# Refining a nanobody against a DUF222 domain-containing protein

A tryptophan sits on a helix of the target, a DUF222 domain-containing protein from Micrococcaceae. Beside it lie a loop bearing two prolines and an alanine-rich helix that begins with an arginine. The starting nanobody was modelled across this surface.

Target sequence: MDIEKLWDRLEPETRQWLLDNPGCRILPRAVVAAITKATGAQLEQDRHGETVLSPSDCDFIRTAAHLQDAHSHKSP

Starting nanobody: QWQLVESGGGLVQAGGSLRLSCTASGFTISDYTIGWYRQTAGNEREWVAFIDDDGYTYYADSVEGRFTISRDNAKNTVYLQMNSLKPEDTAVYYCAAIGLDDDLPRLIEYWGQGTPVTVSS

Predicted complex (target, then binder):
Amino acid sequence: MDIEKLWDRLEPETRQWLLDNPGCRILPRAVVAAITKATGAQLEQDRHGETVLSPSDCDFIRTAAHLQDAHSHKSP
Amino acid sequence: QWQLVESGGGLVQAGGSLRLSCTASGFTISDYTIGWYRQTAGNEREWVAFIDDDGYTYYADSVEGRFTISRDNAKNTVYLQMNSLKPEDTAVYYCAAIGLDDDLPRLIEYWGQGTPVTVSS
């Protein structure tokens, strides 16, 4: 998956979920459905039908979390 | 109307075990991803485990091999079996149900009140 290309098309709740759940590389089905419905993208699946974030996707999300903190303080 | 209630927390010695329960009322969990999170004083809440509606399970690296999440849709309940507990597992544990809005590509989350777990050395 190339989450960076999809990022600005995600709903705020979906972006926030990704930022708040670091290390969850296999995305729960509700999250996959939210991404697909918001973007129309066809996400690659593994042999079990699960959507897995790549290492670069994880790095992008981590960077986005740092940028969010630097520009506007997020309330918990 | 909507409620998640955690139970089973308490004080336990290191190396011990606890089983947490999360029971839903006002909705059925069968179509939801259910997650366990934990929060220590002064830190942000962190995810621990998720279980999807089809039974697929996810674990944080820090708990994999020690914790087991399971669901019993007939009892509208999700469990977290915590084995080989360590002092660093001390936290308030929260249950959350995660689903998708019927019309919008928006995640909806329901949260429980939390159940405290203390692991003493």

Every structure and outcome here came from computation, with nothing measured in an experiment. Residues are numbered sequentially along each chain, not by an antibody scheme. All mutations were in the nanobody, and each variant was built from the running best and compared with it.

## Isoleucine in place of Tyr58 and Leu100, alanine in place of Gly99

Tyr58 in CDR2 lay against target Ile26, Leu27 and Pro28, hydrogen bonding to Glu50 and the Leu27 backbone. In CDR3, Gly99 grazed target Ala30, and Leu100 met target Ala33 and Ala34. The variant underperformed in silico. It had no reliable pose, and no single mutation could be blamed.

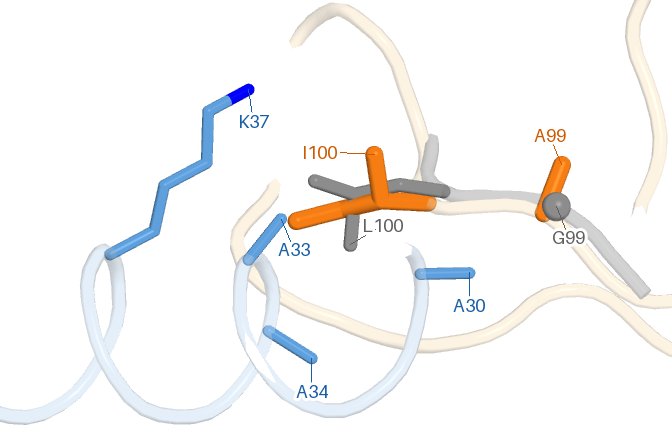
Isoleucine in place of Leu100 and alanine in place of Gly99, old side chains gray and new orange, with target Ala30, Ala33, Ala34 and Lys37 in blue. Throughout, dashed lines are the polar contacts of just the one model drawn; the text follows the consensus of the predictions, so the two can differ.

## Tyrosine in place of Glu109

Glu109 in CDR3 just brushed the target's tryptophan, Trp17. Tyrosine here was expected to make a weaker binder. The complex was too uncertain to show why, although the ring may have been too bulky.

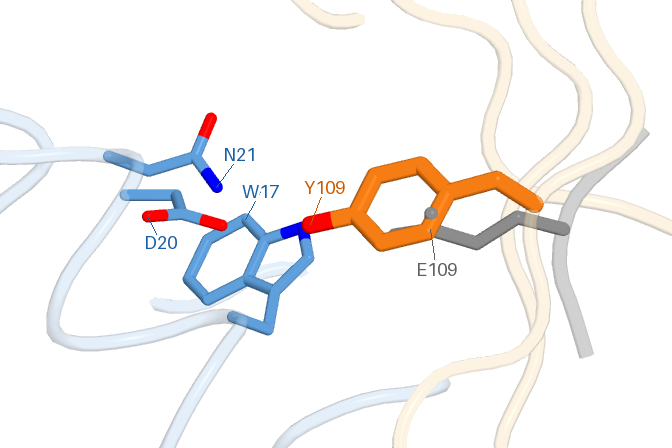
Tyrosine in place of Glu109, overlaid on the earlier pose near target Trp17, Asp20 and Asn21.

## Valine in place of Thr33

Thr33 in CDR1 rested on target Pro28. Valine, which exchanges the hydroxyl for a methyl group, underperformed in silico. No dependable pose emerged, but the similar shapes suggest that the hydroxyl mattered.

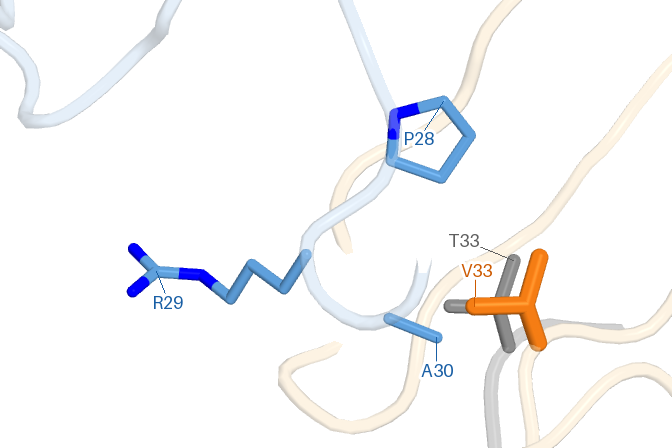
Valine in place of Thr33, beside target Pro28, Arg29 and Ala30.

## Isoleucine in place of Leu100

Leu100, lying against target Ala33 and Ala34, was now mutated alone. Predicted binding was about the same, and leucine stayed. Isoleucine kept both contacts and reached target Lys37, so either aliphatic shape seemed acceptable. The earlier triple variant therefore probably suffered from its other mutations or their combination.

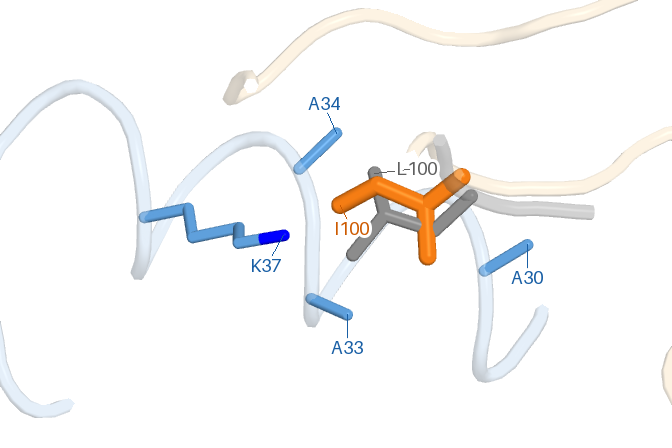
Isoleucine in place of Leu100, with target Ala33, Ala34 and Lys37.

## Glutamate in place of Asp52

Asp52 in CDR2 touched target Pro28 and Arg29 and hydrogen bonded to the Arg29 backbone, close to the like-charged target Glu50. Glutamate outperformed it in silico, giving a new running best. It kept the backbone bond and Arg29 contact, and its extra methylene may have allowed a more comfortable bonding geometry.

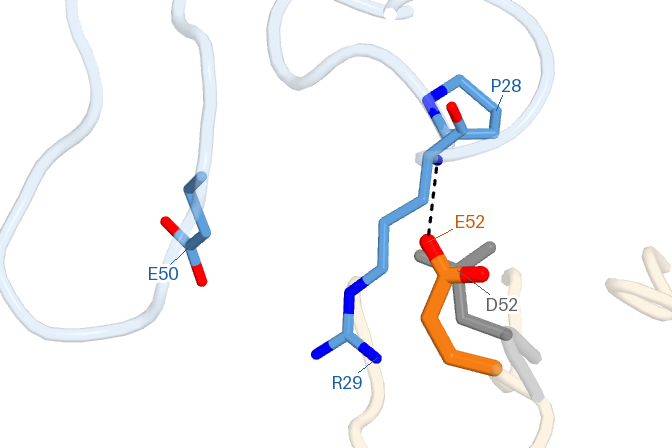
Glutamate in place of Asp52, near target Pro28, Arg29 and Glu50.

## Glycine in place of Tyr58

Tyr58 now leaned on target Ile26 and Glu50. The glycine variant was expected to be a weaker binder. Position 58 lost all steady contact, and although the nanobody's Phe50 reached target Ile26, this apparently could not make up for the missing ring.

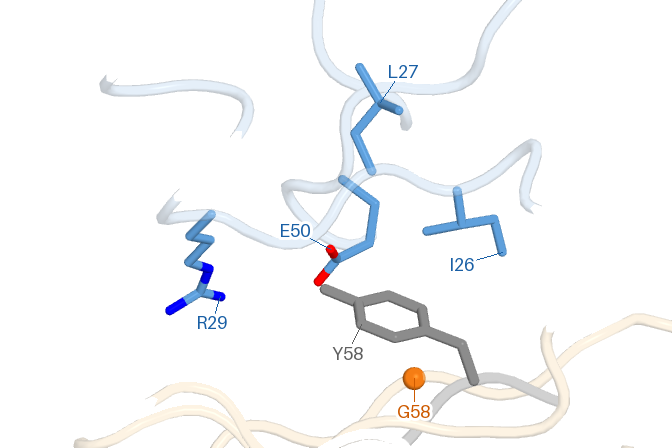
Glycine in place of Tyr58, with target Ile26, Leu27 and Glu50.

## Phenylalanine in place of Tyr58

This mutation removed only the hydroxyl from the side chain touching target Ile26 and Glu50. The variant outperformed the running best in silico and replaced it. Phe58 met target Ile26 and Pro28, while the nanobody's Tyr56 lost a hydrogen bond to target Glu50. A wholly nonpolar ring probably suited this hydrophobic stretch of loop.

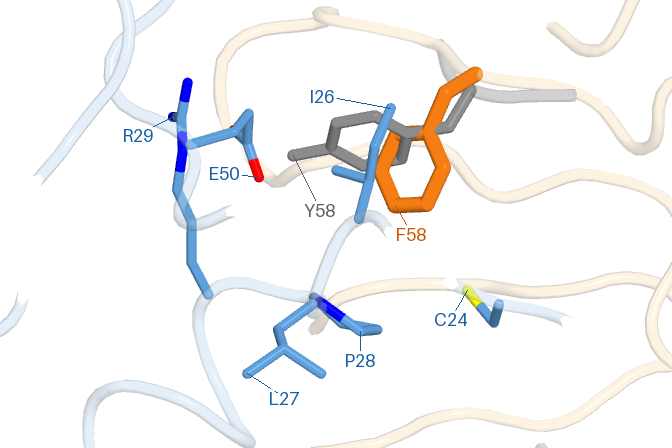
Phenylalanine in place of Tyr58, near target Ile26, Pro28 and Glu50.

## Threonine in place of Tyr56

Tyr56 in CDR2 lay against target His48 and Glu50. With threonine, a far weaker binder was expected. The short side chain only skimmed target Arg29, and framework residues Tyr37 and Trp47 lost contact with target Asn21 and Gly23, respectively. The ring may have helped seat the whole nanobody.

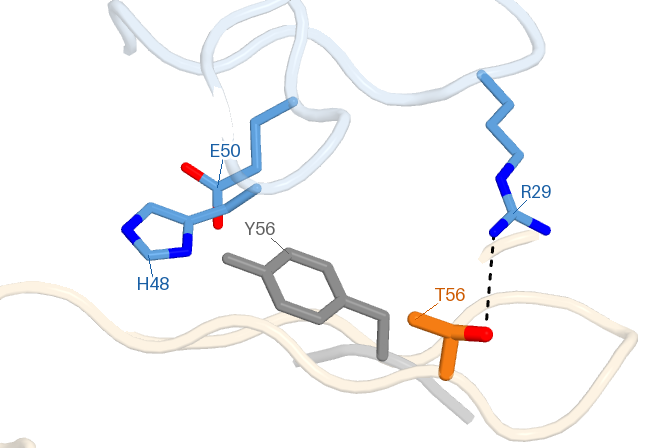
Threonine in place of Tyr56, with target Arg29, His48 and Glu50.

## Arginine in place of Leu107

Leu107 in CDR3 sat among target Glu13, Trp17, Ala30 and Val31. Arginine underperformed by a wide margin in silico, leaving no trustworthy pose. A long, charged side chain was probably ill suited to this largely nonpolar patch between the helices.

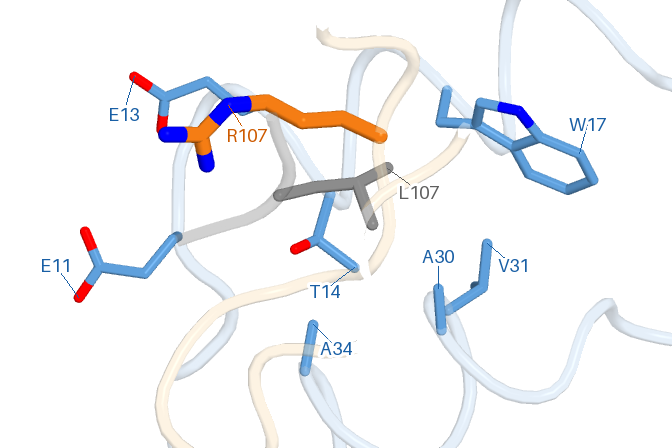
Arginine in place of Leu107, overlaid on the earlier pose near target Glu13, Trp17, Ala30 and Val31.

## Histidine in place of Glu52

Glu52 hydrogen bonded to the target's Arg29 backbone and now touched target Glu50 despite their like charges. The histidine variant was expected to be a much weaker binder. His52 bonded instead to the target's Glu50 and Leu27 backbone, and nanobody Asp54 came close to target Glu50. The original backbone bond may have been worth more than its replacements.

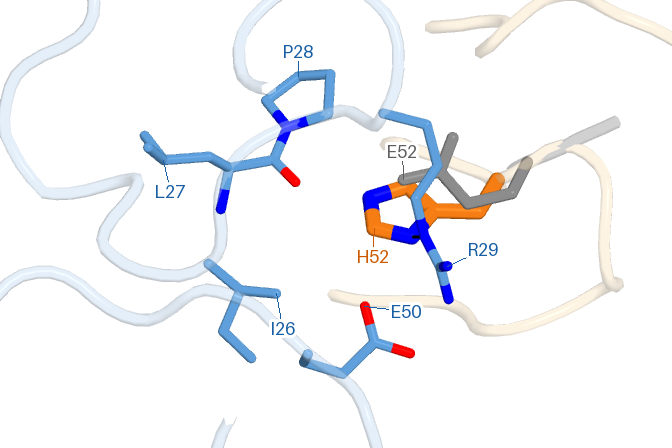
Histidine in place of Glu52, beside target Leu27, Pro28, Arg29 and Glu50.

## Leucine in place of Phe50

Phe50 in CDR2 spanned target Trp17, Cys24 and Pro28. In silico, leucine underperformed heavily. Of these partners it kept only Pro28, and framework contacts with target Asn21 and Gly23 disappeared. The broad aromatic ring seemed necessary to bridge helix and loop.

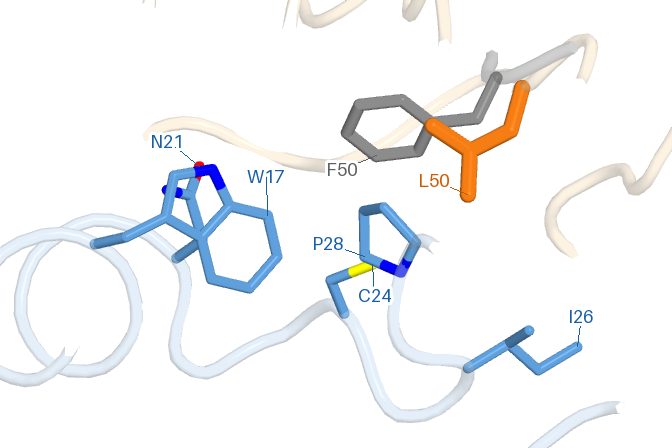
Leucine in place of Phe50, with target Trp17, Cys24 and Pro28.

## Tyrosine in place of Asp54 and Glu109, tryptophan in place of Asp101

Asp54 in CDR2 formed a salt bridge with target Arg29, while Asp101 and Glu109 in CDR3 grazed target Lys37 and Trp17, respectively. The variant greatly underperformed in silico and could not be placed reliably. Losing the salt bridge may have contributed, but Tyr109 had already been unfavorable alone, and the effects could not be separated.

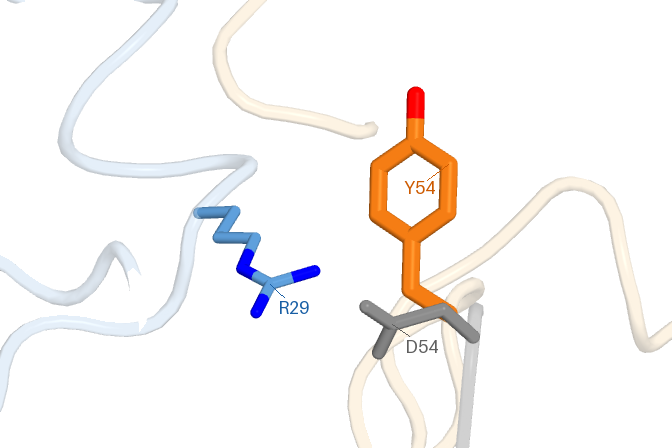
Tyrosine in place of Asp54, overlaid on the earlier pose beside target Arg29.

## Isoleucine in place of Phe58

Phe58 covered target Ile26 and Pro28. Isoleucine was expected to give a weaker binder. It reached only Ile26, suggesting that hydrophobicity without the ring's breadth was insufficient.

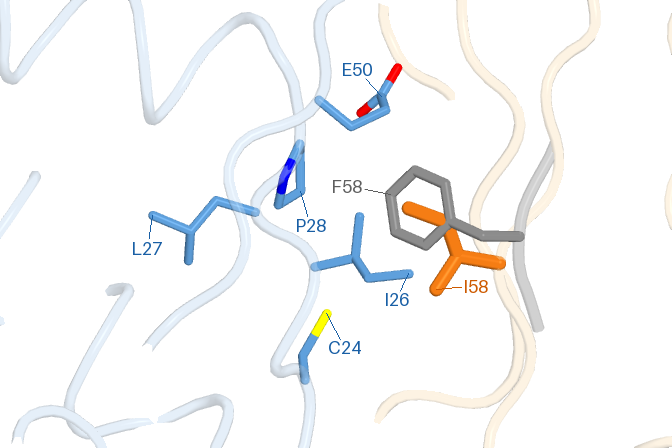
Isoleucine in place of Phe58, near target Ile26 and Pro28.

## Glutamine in place of Asp102

Asp102 in CDR3 hydrogen bonded through its backbone to target Lys37. Glutamine performed comparably in silico and was not retained. It made no lasting contact, while nanobody Ile98 gained one with target Trp17, so the lost bond was probably minor or offset.

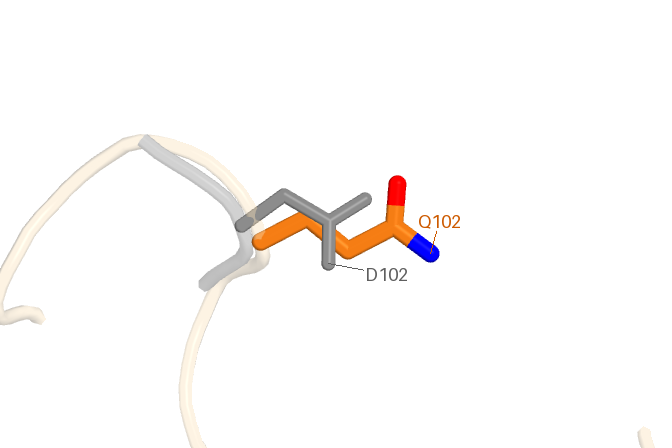
Glutamine in place of Asp102, with no target residue near enough to draw.

## Threonine in place of Asp31, methionine in place of Ile34, valine in place of Glu109

Asp31 and Ile34 in CDR1 had no consistent target contact, and Glu109 only brushed target Trp17. Together the mutations outperformed the running best in silico, and all were carried forward. The new residues touched the target no more than the old, but Ile98 in CDR3 settled against target Trp17. That contact had also appeared in variants that brought no gain, so the contacts left this result unexplained.

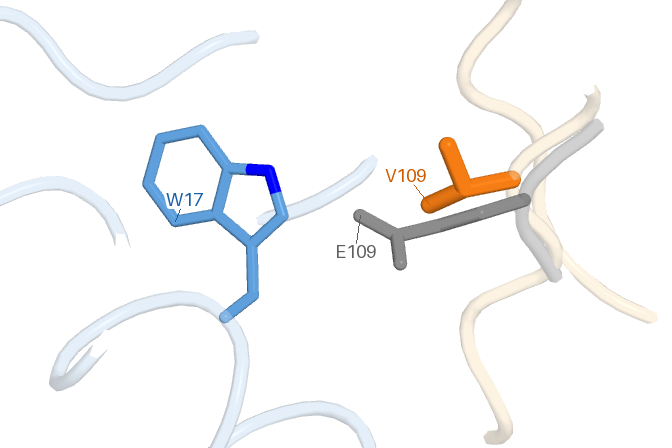
Valine in place of Glu109, near target Trp17.

## Aspartate in place of Glu52, tyrosine in place of Phe58, glutamate in place of Gly99

Glu52 touched target Pro28, Arg29 and Glu50, Phe58 covered target Cys24, Ile26 and Pro28, and Gly99 skimmed target Ala30. This combination was expected to be a far weaker binder, and its pose was uncertain. It reversed two favorable mutations and put a charged side chain where there had been none; any of these could have contributed.

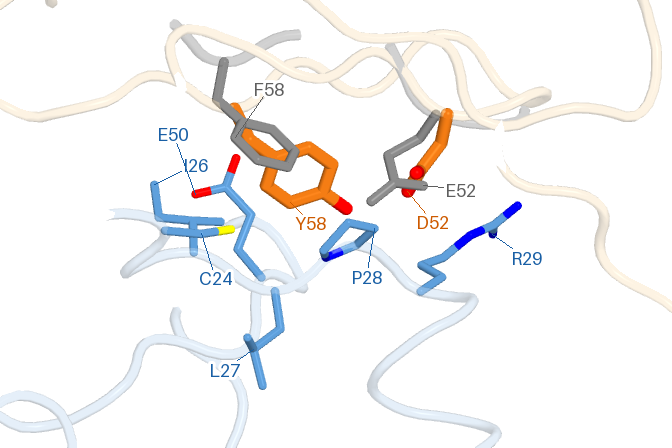
Tyrosine in place of Phe58 and aspartate in place of Glu52, with target Ile26, Pro28, Arg29 and Glu50.

## Glutamate in place of Leu107

Leu107 nestled among target Glu13, Trp17, Ala30, Val31 and Ala34. Glutamate underperformed severely in silico, with no credible pose. Since both charges had now fared poorly, the likely cost was burying a charge against nonpolar surface.

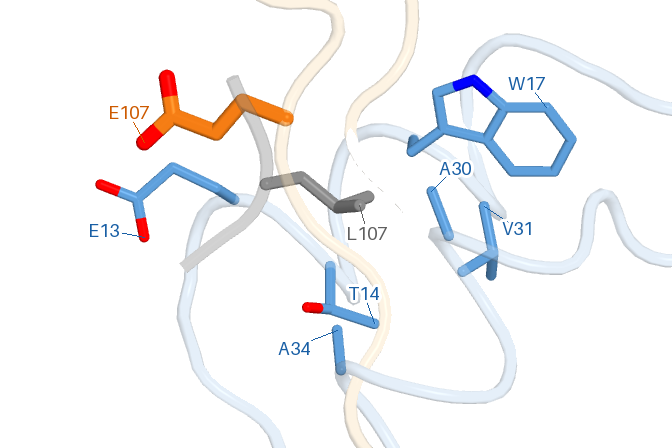
Glutamate in place of Leu107, overlaid on the earlier pose near target Trp17, Ala30, Val31 and Ala34.

## Asparagine in place of Pro105

Pro105 in CDR3 touched target Glu11, Lys37 and Ala38. Predicted binding was essentially unchanged, and proline stayed. Asparagine kept only target Lys37, which nanobody Leu100 now also reached, suggesting that the proline's other contacts were dispensable.

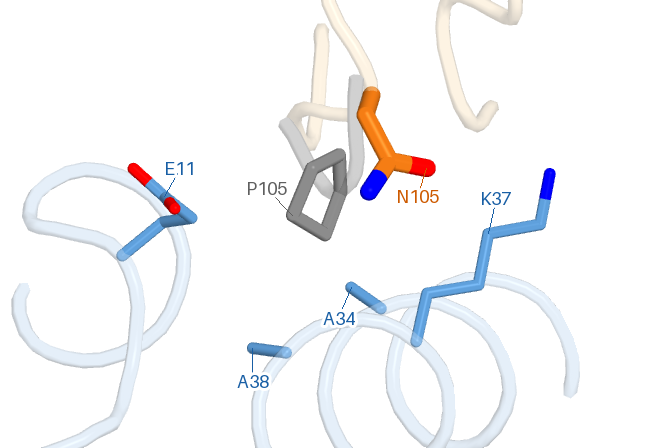
Asparagine in place of Pro105, with target Glu11, Lys37 and Ala38.

## The final design and what the target favors

The overall best design carried Thr31, Met34, Glu52, Phe58 and Val109. It far outperformed the starting nanobody in silico, and its interface was predicted with confidence.

Final nanobody: QWQLVESGGGLVQAGGSLRLSCTASGFTISTYTMGWYRQTAGNEREWVAFIEDDGYTFYADSVEGRFTISRDNAKNTVYLQMNSLKPEDTAVYYCAAIGLDDDLPRLIVYWGQGTPVTVSS

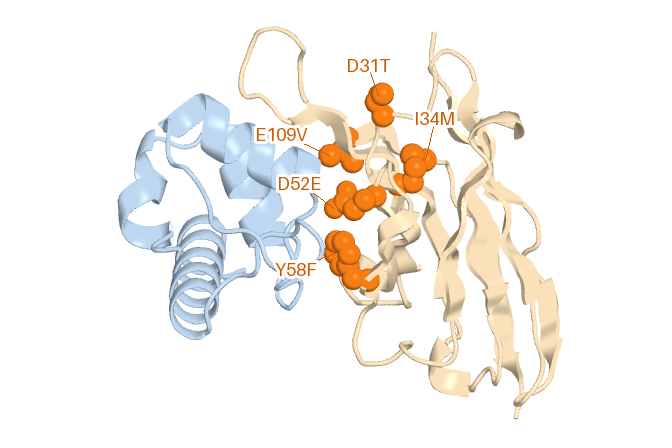
The final complex, with the target pale blue, the nanobody pale orange and side chains that differ from the start as orange spheres.

The predictions favored a nonpolar core over the target's Trp17 and neighboring loop and helix, supplied by the nanobody's Phe50, Phe58 and Leu107. Around it, they favored Tyr56 against target His48 and Glu50, Thr33 against target Pro28, and Glu52 bonded to the target's Arg29 backbone. Asp53 and Asp54 formed salt bridges with that arginine, and framework Tyr37 and Trp47 held the loop, although none of these four was mutated alone.

Nanobody positions 100, 102 and 105 tolerated the single mutations tried. The predictions argued against a charge at 107, loss of the aromatic ring at 50, 56 or 58, histidine at 52, valine at 33 and tyrosine at 109.